The target is O-acetyl-ADP-ribose deacetylase from Faecalibacterium.

Target sequence: MPFLMIRNDITKVAADAIVNPANRNLLQGSGTSRAIYQAAGEQELTASCEAIGRCDLGRAVCTPAFGLPVKYIFHAVCPAWHGGGFGEAEQLAGAYHSALELAAEYHCESVAFPLLSSGNYG

Starting minibinder: MSKKEKRDALIEAEAEILEELAEEFKDGEIKIVFAAGDDEAEQELFKKLAEKDDDFEFEYDDE

Every structure and outcome here is a computer prediction, with nothing measured in a lab.

## Round 1: V33I

The binder's Val33, on its first strand, rests against the target's Leu4, Ile6 and Ala112. Does V33I leave predicted binding intact?

Yes, essentially untouched. Isoleucine trades target Leu4 for Val13 and keeps the backbone hydrogen bonds, so the extra methyl seems merely tolerated. The starting sequence remains our working design.

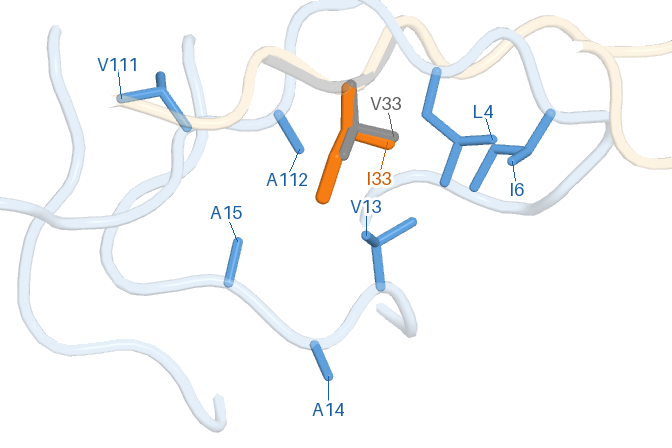
V33I near target Leu4, Ile6, Val13 and Ala112, with the old side chain gray, the new one orange and target residues blue. Each close-up shows one of several predicted models, with close polar atoms joined by dashes; the text follows the consensus of the predictions, so the two can differ.

## Round 2: Along the first helix

Binder Ala9 and Ala13 touch target Trp81, while binder Ile17 and Leu18 meet target Tyr96. Would A9E, A13S, I17K and L18Q make predicted binding worse or better?

Worse. The new Gln18 hydrogen-bonds to target Tyr96, but Lys17 loses that ring. Polar side chains probably cover this greasy surface poorly, though we cannot single one out.

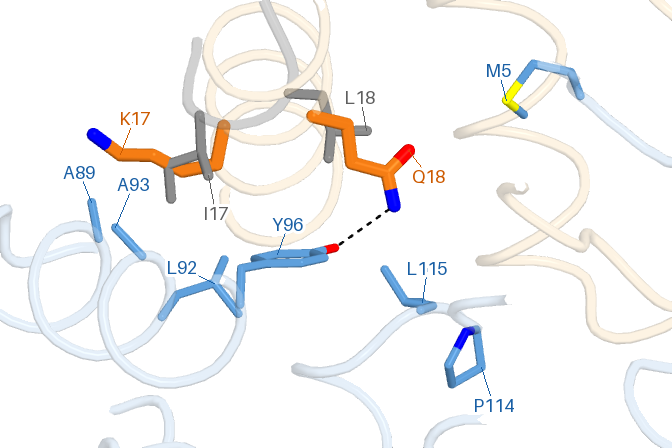
I17K and L18Q beside target Ala89, Leu92, Ala93 and Tyr96.

## Round 3: Both helices and the tail

Binder Lys6 touches target His82, Leu45 meets target Leu115, Leu49 grazes target Met5, and Glu59 lies against target Leu4 and Ile6. Are K6L, L45K, L49I and E59D together favourable or unfavourable?

Unfavourable, the prediction says. Binder Lys45 gains a hydrogen bond to target Tyr121, but the shorter Asp59 keeps only its backbone bond. Lost packing there may contribute.

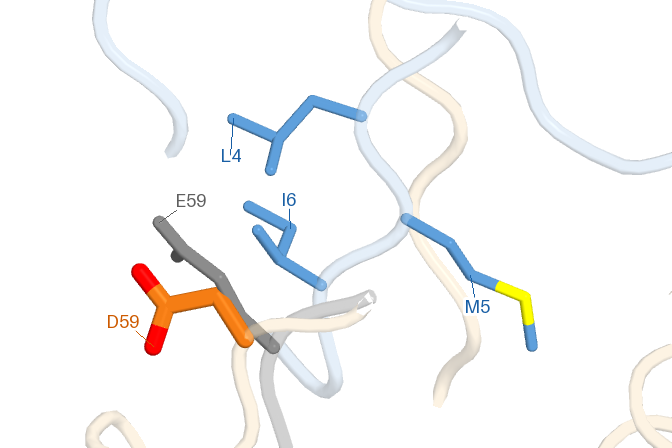
E59D alongside target Leu4, Met5 and Ile6.

## Round 4: Helix, loop and strand

Binder Leu10 nestles among target Trp81, Ser117, Ser118 and Tyr121. Glu24 hydrogen-bonds to target His97, Gly37 skims target Asn8, and Phe58 covers target Met5. What's the verdict on L10M, E24I, G37Y and F58N?

Unfavourable, with weaker predicted binding. Binder Tyr37 reaches target Asp9, but Met10 loses target Ser118 and Tyr121, and binder Ile24 and Asn58 scarcely reach their partners. The losses plausibly outweigh the gain.

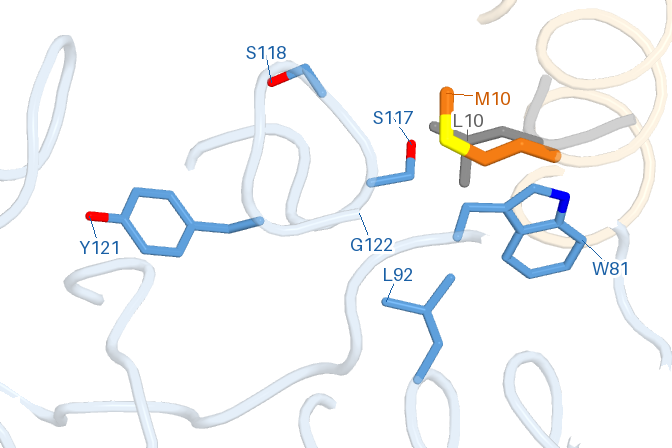
L10M among target Trp81, Ser117, Ser118 and Tyr121.

## Round 5: G37R

Binder Gly37, in the loop after the first strand, only brushes target Arg7 and Asn8. Does G37R leave predicted binding intact?

Yes, and it improves it. The long arginine hydrogen-bonds to target Ser118, a likely source of the gain. Binder Glu14 also gains bonds to target Ser117, though it does so in the unsuccessful rounds 3 and 4 too. G37R joins the working design.

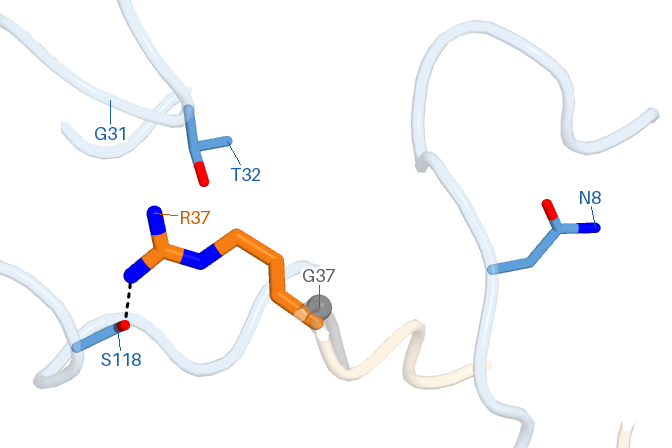
G37R with target Asn8, Gly31, Thr32 and Ser118.

## Round 6: A glutamate and three rings

Binder Glu14 hydrogen-bonds to target Tyr96, Leu116 and Ser117, while binder Phe25, Phe46 and Phe56 between them cover target Phe3, Met5, Leu100 and Leu115. Would E14N, F25Y, F46Y and F56V make this binder worse or better?

Far worse, by prediction. Binder Asn14 keeps the bond to target Tyr96 but loses the Leu116–Ser117 loop, and binder Tyr25 leaves target Phe3. Either loss could matter.

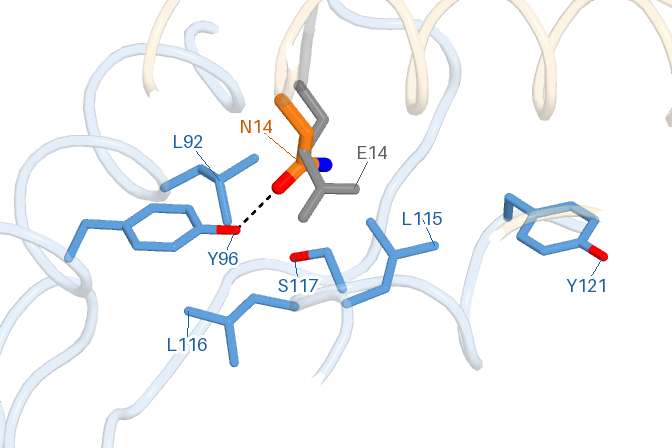
E14N near target Tyr96, Leu115, Leu116 and Ser117.

## Round 7: F34L

On the binder's first strand, Phe34 sits among target Phe3, Met5, Tyr96 and Phe113. Is F34L favourable or unfavourable for modelled binding?

Unfavourable. Leucine touches target Leu4 and Ile6 instead, and its backbone pairing shifts to Met5. It is probably too small to replace a ring in this aromatic cluster.

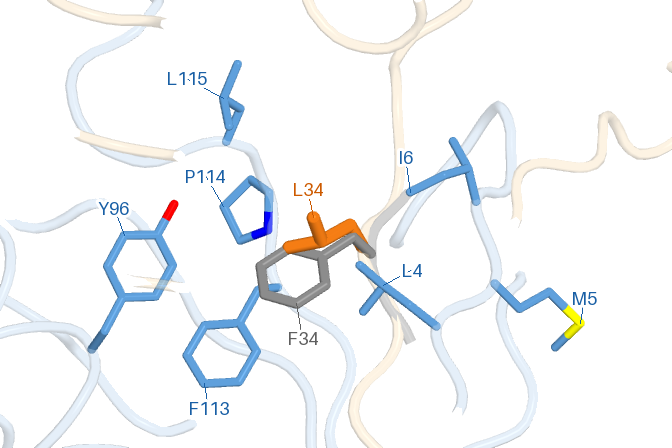
F34L amid target Leu4, Met5, Ile6, Tyr96 and Phe113.

## Round 8: Both helices, both strands

Binder Glu24 bonds to target His97, Phe34 fills the aromatic cluster, Leu49 grazes target Met5, and Glu57 lies on target Pro2 and Leu4. What's the verdict on E24S, F34L, L49K and E57S?

Unfavourable: predicted binding weakens. Binder Ser24 and Lys49 make no lasting contact, and Ser57 loses its packing. Leu34 keeps the original backbone pairing this time yet still misses target Tyr96, which suggests that contact needs the ring.

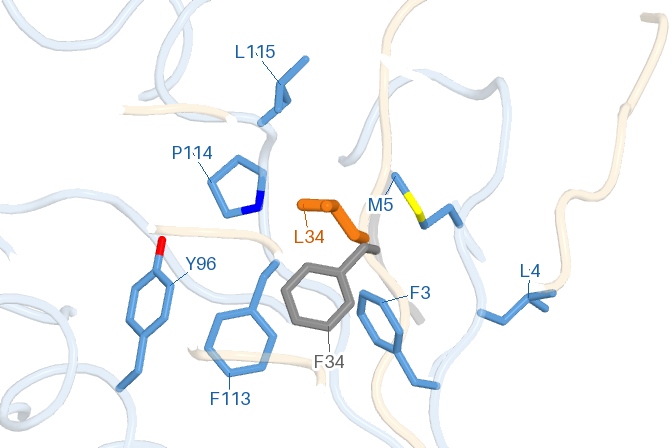
F34L with target Phe3, Met5, Tyr96, Phe113 and Leu115.

## Round 9: The strands and a loop

Binder Lys31 touches target Ser110, Phe34 occupies its cluster, Arg37 bonds to target Ser118, and Phe58 covers target Met5. Would K31R, F34L, R37E and F58I make computed binding worse or better?

Much worse. Binder Leu34 misses target Tyr96 and Phe113, and binder Glu37 gives up target Ser118 for a touch on Asn8. Several costs probably add up.

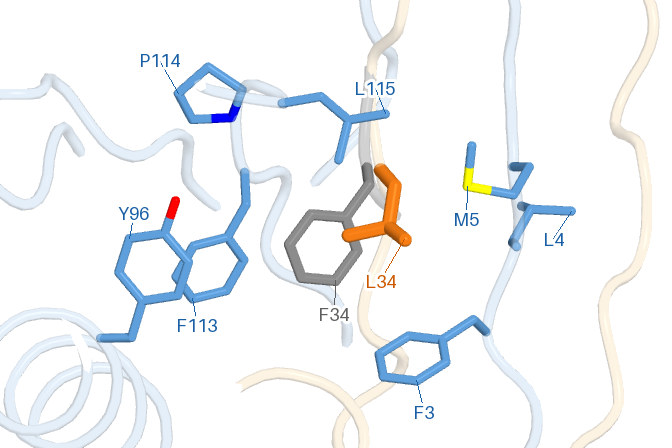
F34L surrounded by target Phe3, Met5, Tyr96 and Phe113.

## Round 10: Across the binder

Binder Arg7 and Ala41 touch target Tyr121, Asp38 grazes the target's own Arg7, and binder Phe56 covers target Phe3 and Met5. Do R7N, D38P, A41V and F56H leave binding intact?

No, they are predicted to impair it severely. Binder His56 only brushes target Met1, and target Met5 now pairs with binder Asp61 in place of Glu57. Losing a hydrophobic anchor may let the second strand slip.

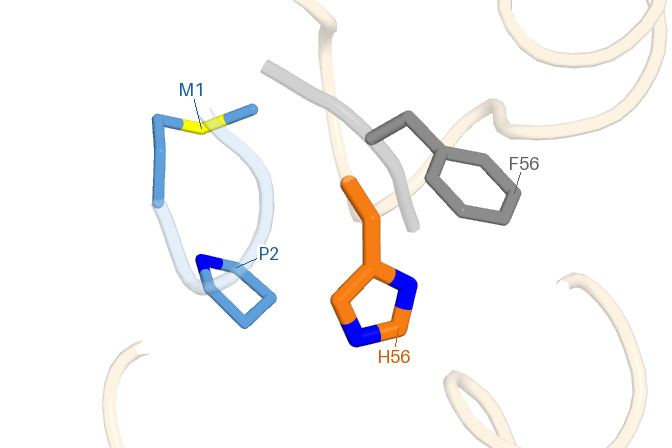
F56H near target Met1 and Pro2, with the old binder laid onto the new pose.

## Round 11: Changes of size

Binder Leu10 touches target Trp81, Ser117, Asn120 and Tyr121. Binder Ala22 and Phe56 both meet target Phe3, and Ala36 pairs with the backbone of target Ile6 and Asn8. Are L10V, A22L, A36S and F56I favourable or unfavourable?

Strongly unfavourable in the prediction. Binder Leu22 and Ile56 hold no stable contact, Ser36 loses the backbone bonds, and Val10 reaches less of the target. The fit around the target's first strand seems disrupted.

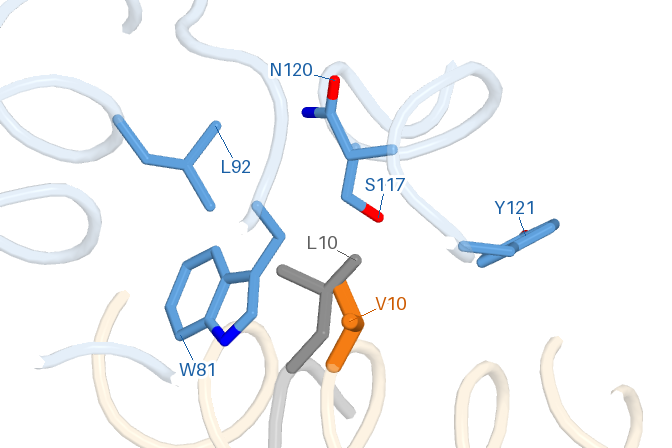
L10V beside target Trp81, Ser117, Asn120 and Tyr121.

## Round 12: Longer side chains

Binder Ala13 touches target Trp81, Ile32 sits among target Phe3, Leu100 and Phe113, and binder Ala36 and Asp55 bond to the target's backbone. What's the verdict on A13L, I32M, A36Y and D55W?

Unfavourable, with far weaker predicted binding. Binder Met32 keeps the same partners, but Leu13 leaves target Trp81, and Trp55 loses the backbone bond to target Phe3. The added bulk may not fit.

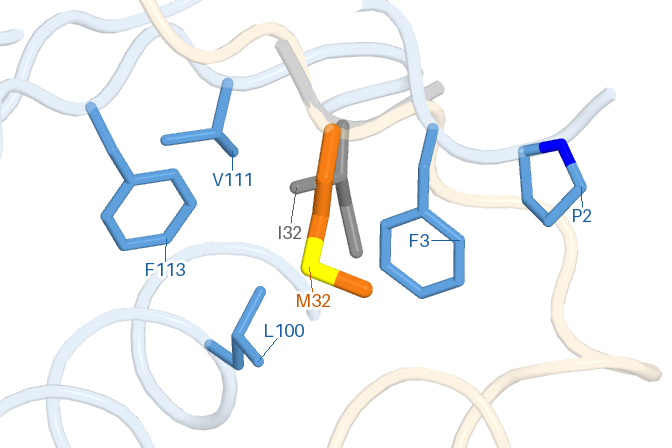
I32M among target Phe3, Leu100 and Phe113.

## Round 13: The first helix and its loop

Binder Ala13 meets target Trp81, Glu24 bonds to target His97, Phe25 covers target Phe3 and Leu100, and binder Ile30 touches target Ala103 and Ser110. Would A13S, E24K, F25L and I30M make predicted binding worse or better?

Worse. Binder Ser13 and Leu25 keep their partners, but Lys24 drops the hydrogen bond and Met30 loses target Ser110. This end of the helix probably sits less snugly.

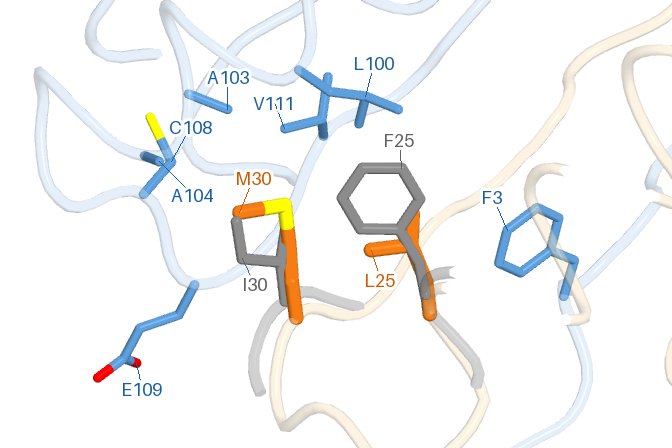
I30M and F25L near target Phe3, Leu100 and Ala103.

## Round 14: Changes of charge

Binder Lys3 has no regular partner, Asp38 and Gln43 skim target Arg7, and Glu59 rests on target Ile6. Do K3D, D38V, Q43K and E59V leave modelled binding intact?

No, they impair it. Both valines find packing, but binder Arg37 loses its bond to target Ser118. Removing an acid and adding a lysine near the target's positive Arg7 may also cost something.

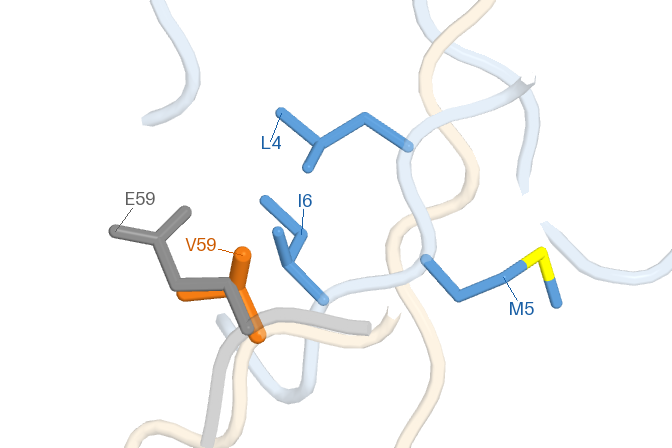
E59V against target Leu4, Met5 and Ile6.

## Round 15: E14N

Recall that binder Glu14 links target Tyr96 to the Leu116–Ser117 loop. Is E14N, on its own, favourable or unfavourable?

Very unfavourable for predicted binding. Asparagine holds target Tyr96 but loses the loop bonds, probably because it is shorter and lacks the carboxylate that suits backbone amides and hydroxyls. This mutation alone could explain round 6.

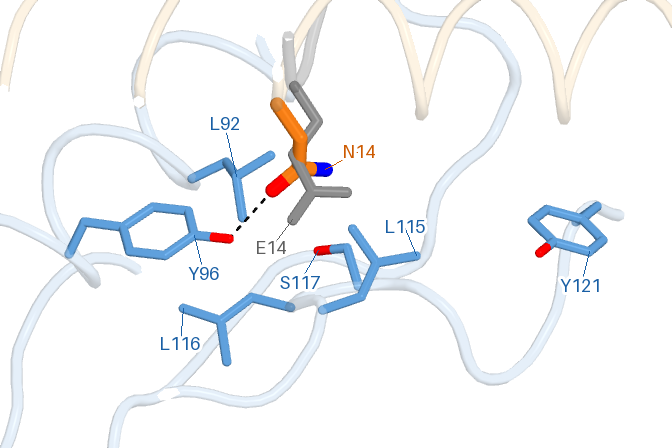
E14N with target Leu92, Tyr96, Leu116 and Ser117.

## Round 16: L10V

Binder Leu10 reaches from the first helix to target Trp81, Ser117, Asn120 and Tyr121. What's the verdict on L10V alone?

Unfavourable: computed binding weakens. Valine keeps only target Trp81 and Tyr121, and binder Lys6 lets go of target Trp81 and His82. With these neighbours, the shorter side chain seems to underfill the site.

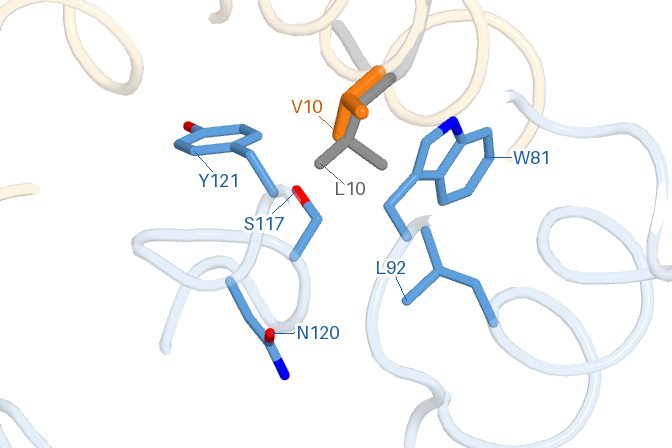
L10V among target Trp81, Ser117, Asn120 and Tyr121.

## Round 17: F58I

Binder Phe58, on the second strand, touches only target Met5. Would F58I make predicted binding worse or better?

Worse. Isoleucine still touches that methionine, so its own contacts do not explain the drop. Neighbouring binder Glu57 loses target Leu4, hinting that the ring helps seat the strand.

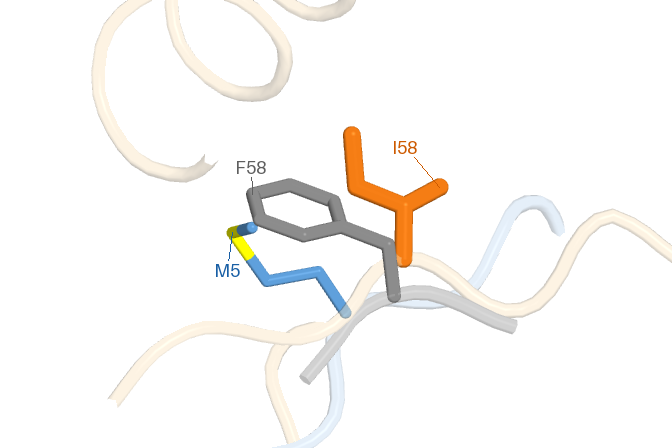
F58I next to target Met5.

## Round 18: Helix, strand and tail

Binder Arg7 and Leu10 both lean on target Tyr121, Ala36 pairs with target Ile6 and Asn8, and binder Asp62 has no lasting contact. Do R7H, L10V, A36S and D62V leave predicted binding intact?

Yes, and they improve it, so all four enter the working design. Binder His7 hydrogen-bonds to the backbone of target Tyr121, and Val10 touches target Asn120 as well as Trp81 and Tyr121. Binder Ser36 keeps its pairing, while Val62 stays free. Since L10V alone hurts, its companions apparently compensate, perhaps through the histidine's bond, though none is tested alone.

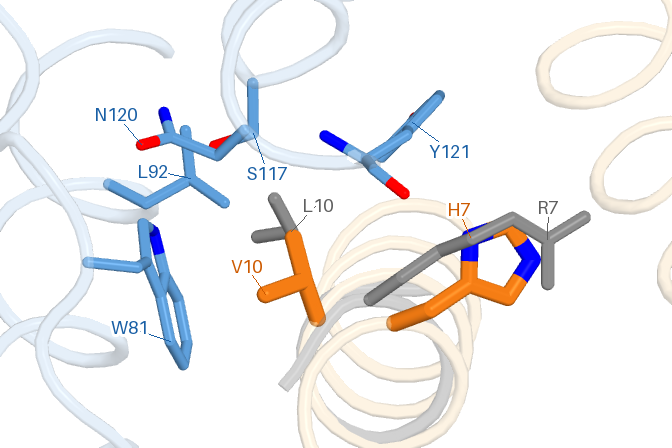
L10V and R7H beside target Trp81, Asn120 and Tyr121.

## Round 19: Three acids and a ring

Binder Glu14 now bonds to target Tyr121 as well as Tyr96, Leu116 and Ser117. Binder Phe25 covers target Phe3, His97 and Leu100, binder Glu29 grazes target Glu109, and Asp38 forms a salt bridge with target Arg7. Are E14K, F25L, E29Y and D38H favourable or unfavourable?

Sharply unfavourable, as modelled. Binder Lys14 keeps a hydrogen bond only to target Ser117, and His38 replaces the salt bridge with a hydrogen bond. Given round 15, charge reversal at position 14 is the leading suspect.

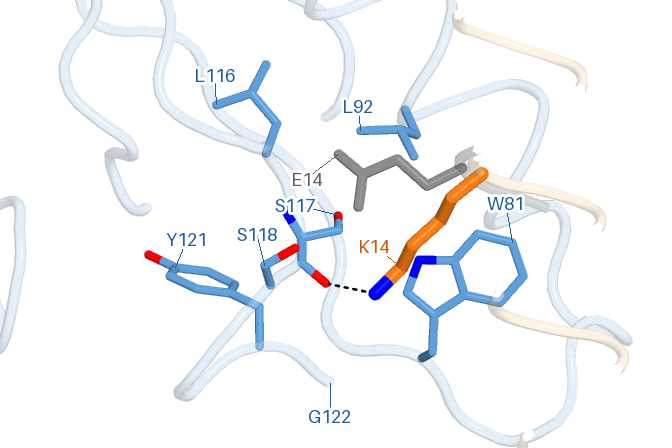
E14K near target Trp81, Leu116, Ser117 and Tyr121.

## What does this target want?

The best design is the working design from round 18, carrying R7H, L10V, A36S, G37R and D62V. It is predicted to bind far better than the start, with a confidently modelled interface.

Final sequence: MSKKEKHDAVIEAEAEILEELAEEFKDGEIKIVFASRDDEAEQELFKKLAEKDDDFEFEYDVE

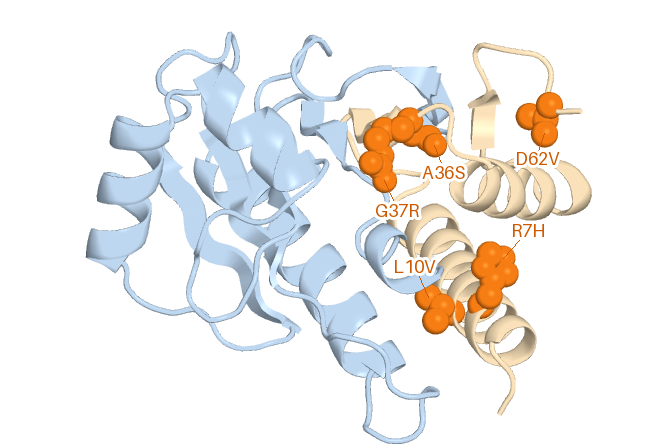
The final complex, with the target pale blue, the binder pale orange and side chains that differ from the start as orange spheres.

The predictions favour a binder strand, residues 31 to 36, that pairs with target backbone on both sides. It does best with aromatic Phe34 in the cluster of target Phe3, Tyr96 and Phe113, while binder position 33 accepts valine or isoleucine. On the binder's second strand, phenylalanine is preferred at 58 and probably at 56, over target Met5.

On the binder's first helix, they favour glutamate at 14, long enough to join target Tyr96 to the Ser117 loop. Grouped mutations suggest keeping hydrophobic residues at 17, 18 and 25, and acids at 24 and 38, facing target His97 and Arg7. Arginine helps at binder position 37, although its bond to target Ser118 is absent from the final model. Valine at 10 succeeds only alongside the other round 18 mutations.

The predictions argue against shortening binder Glu14 or reversing its charge, shrinking the strand phenylalanines, making the helix's greasy face polar, and crowding bulky residues into the alanine sites.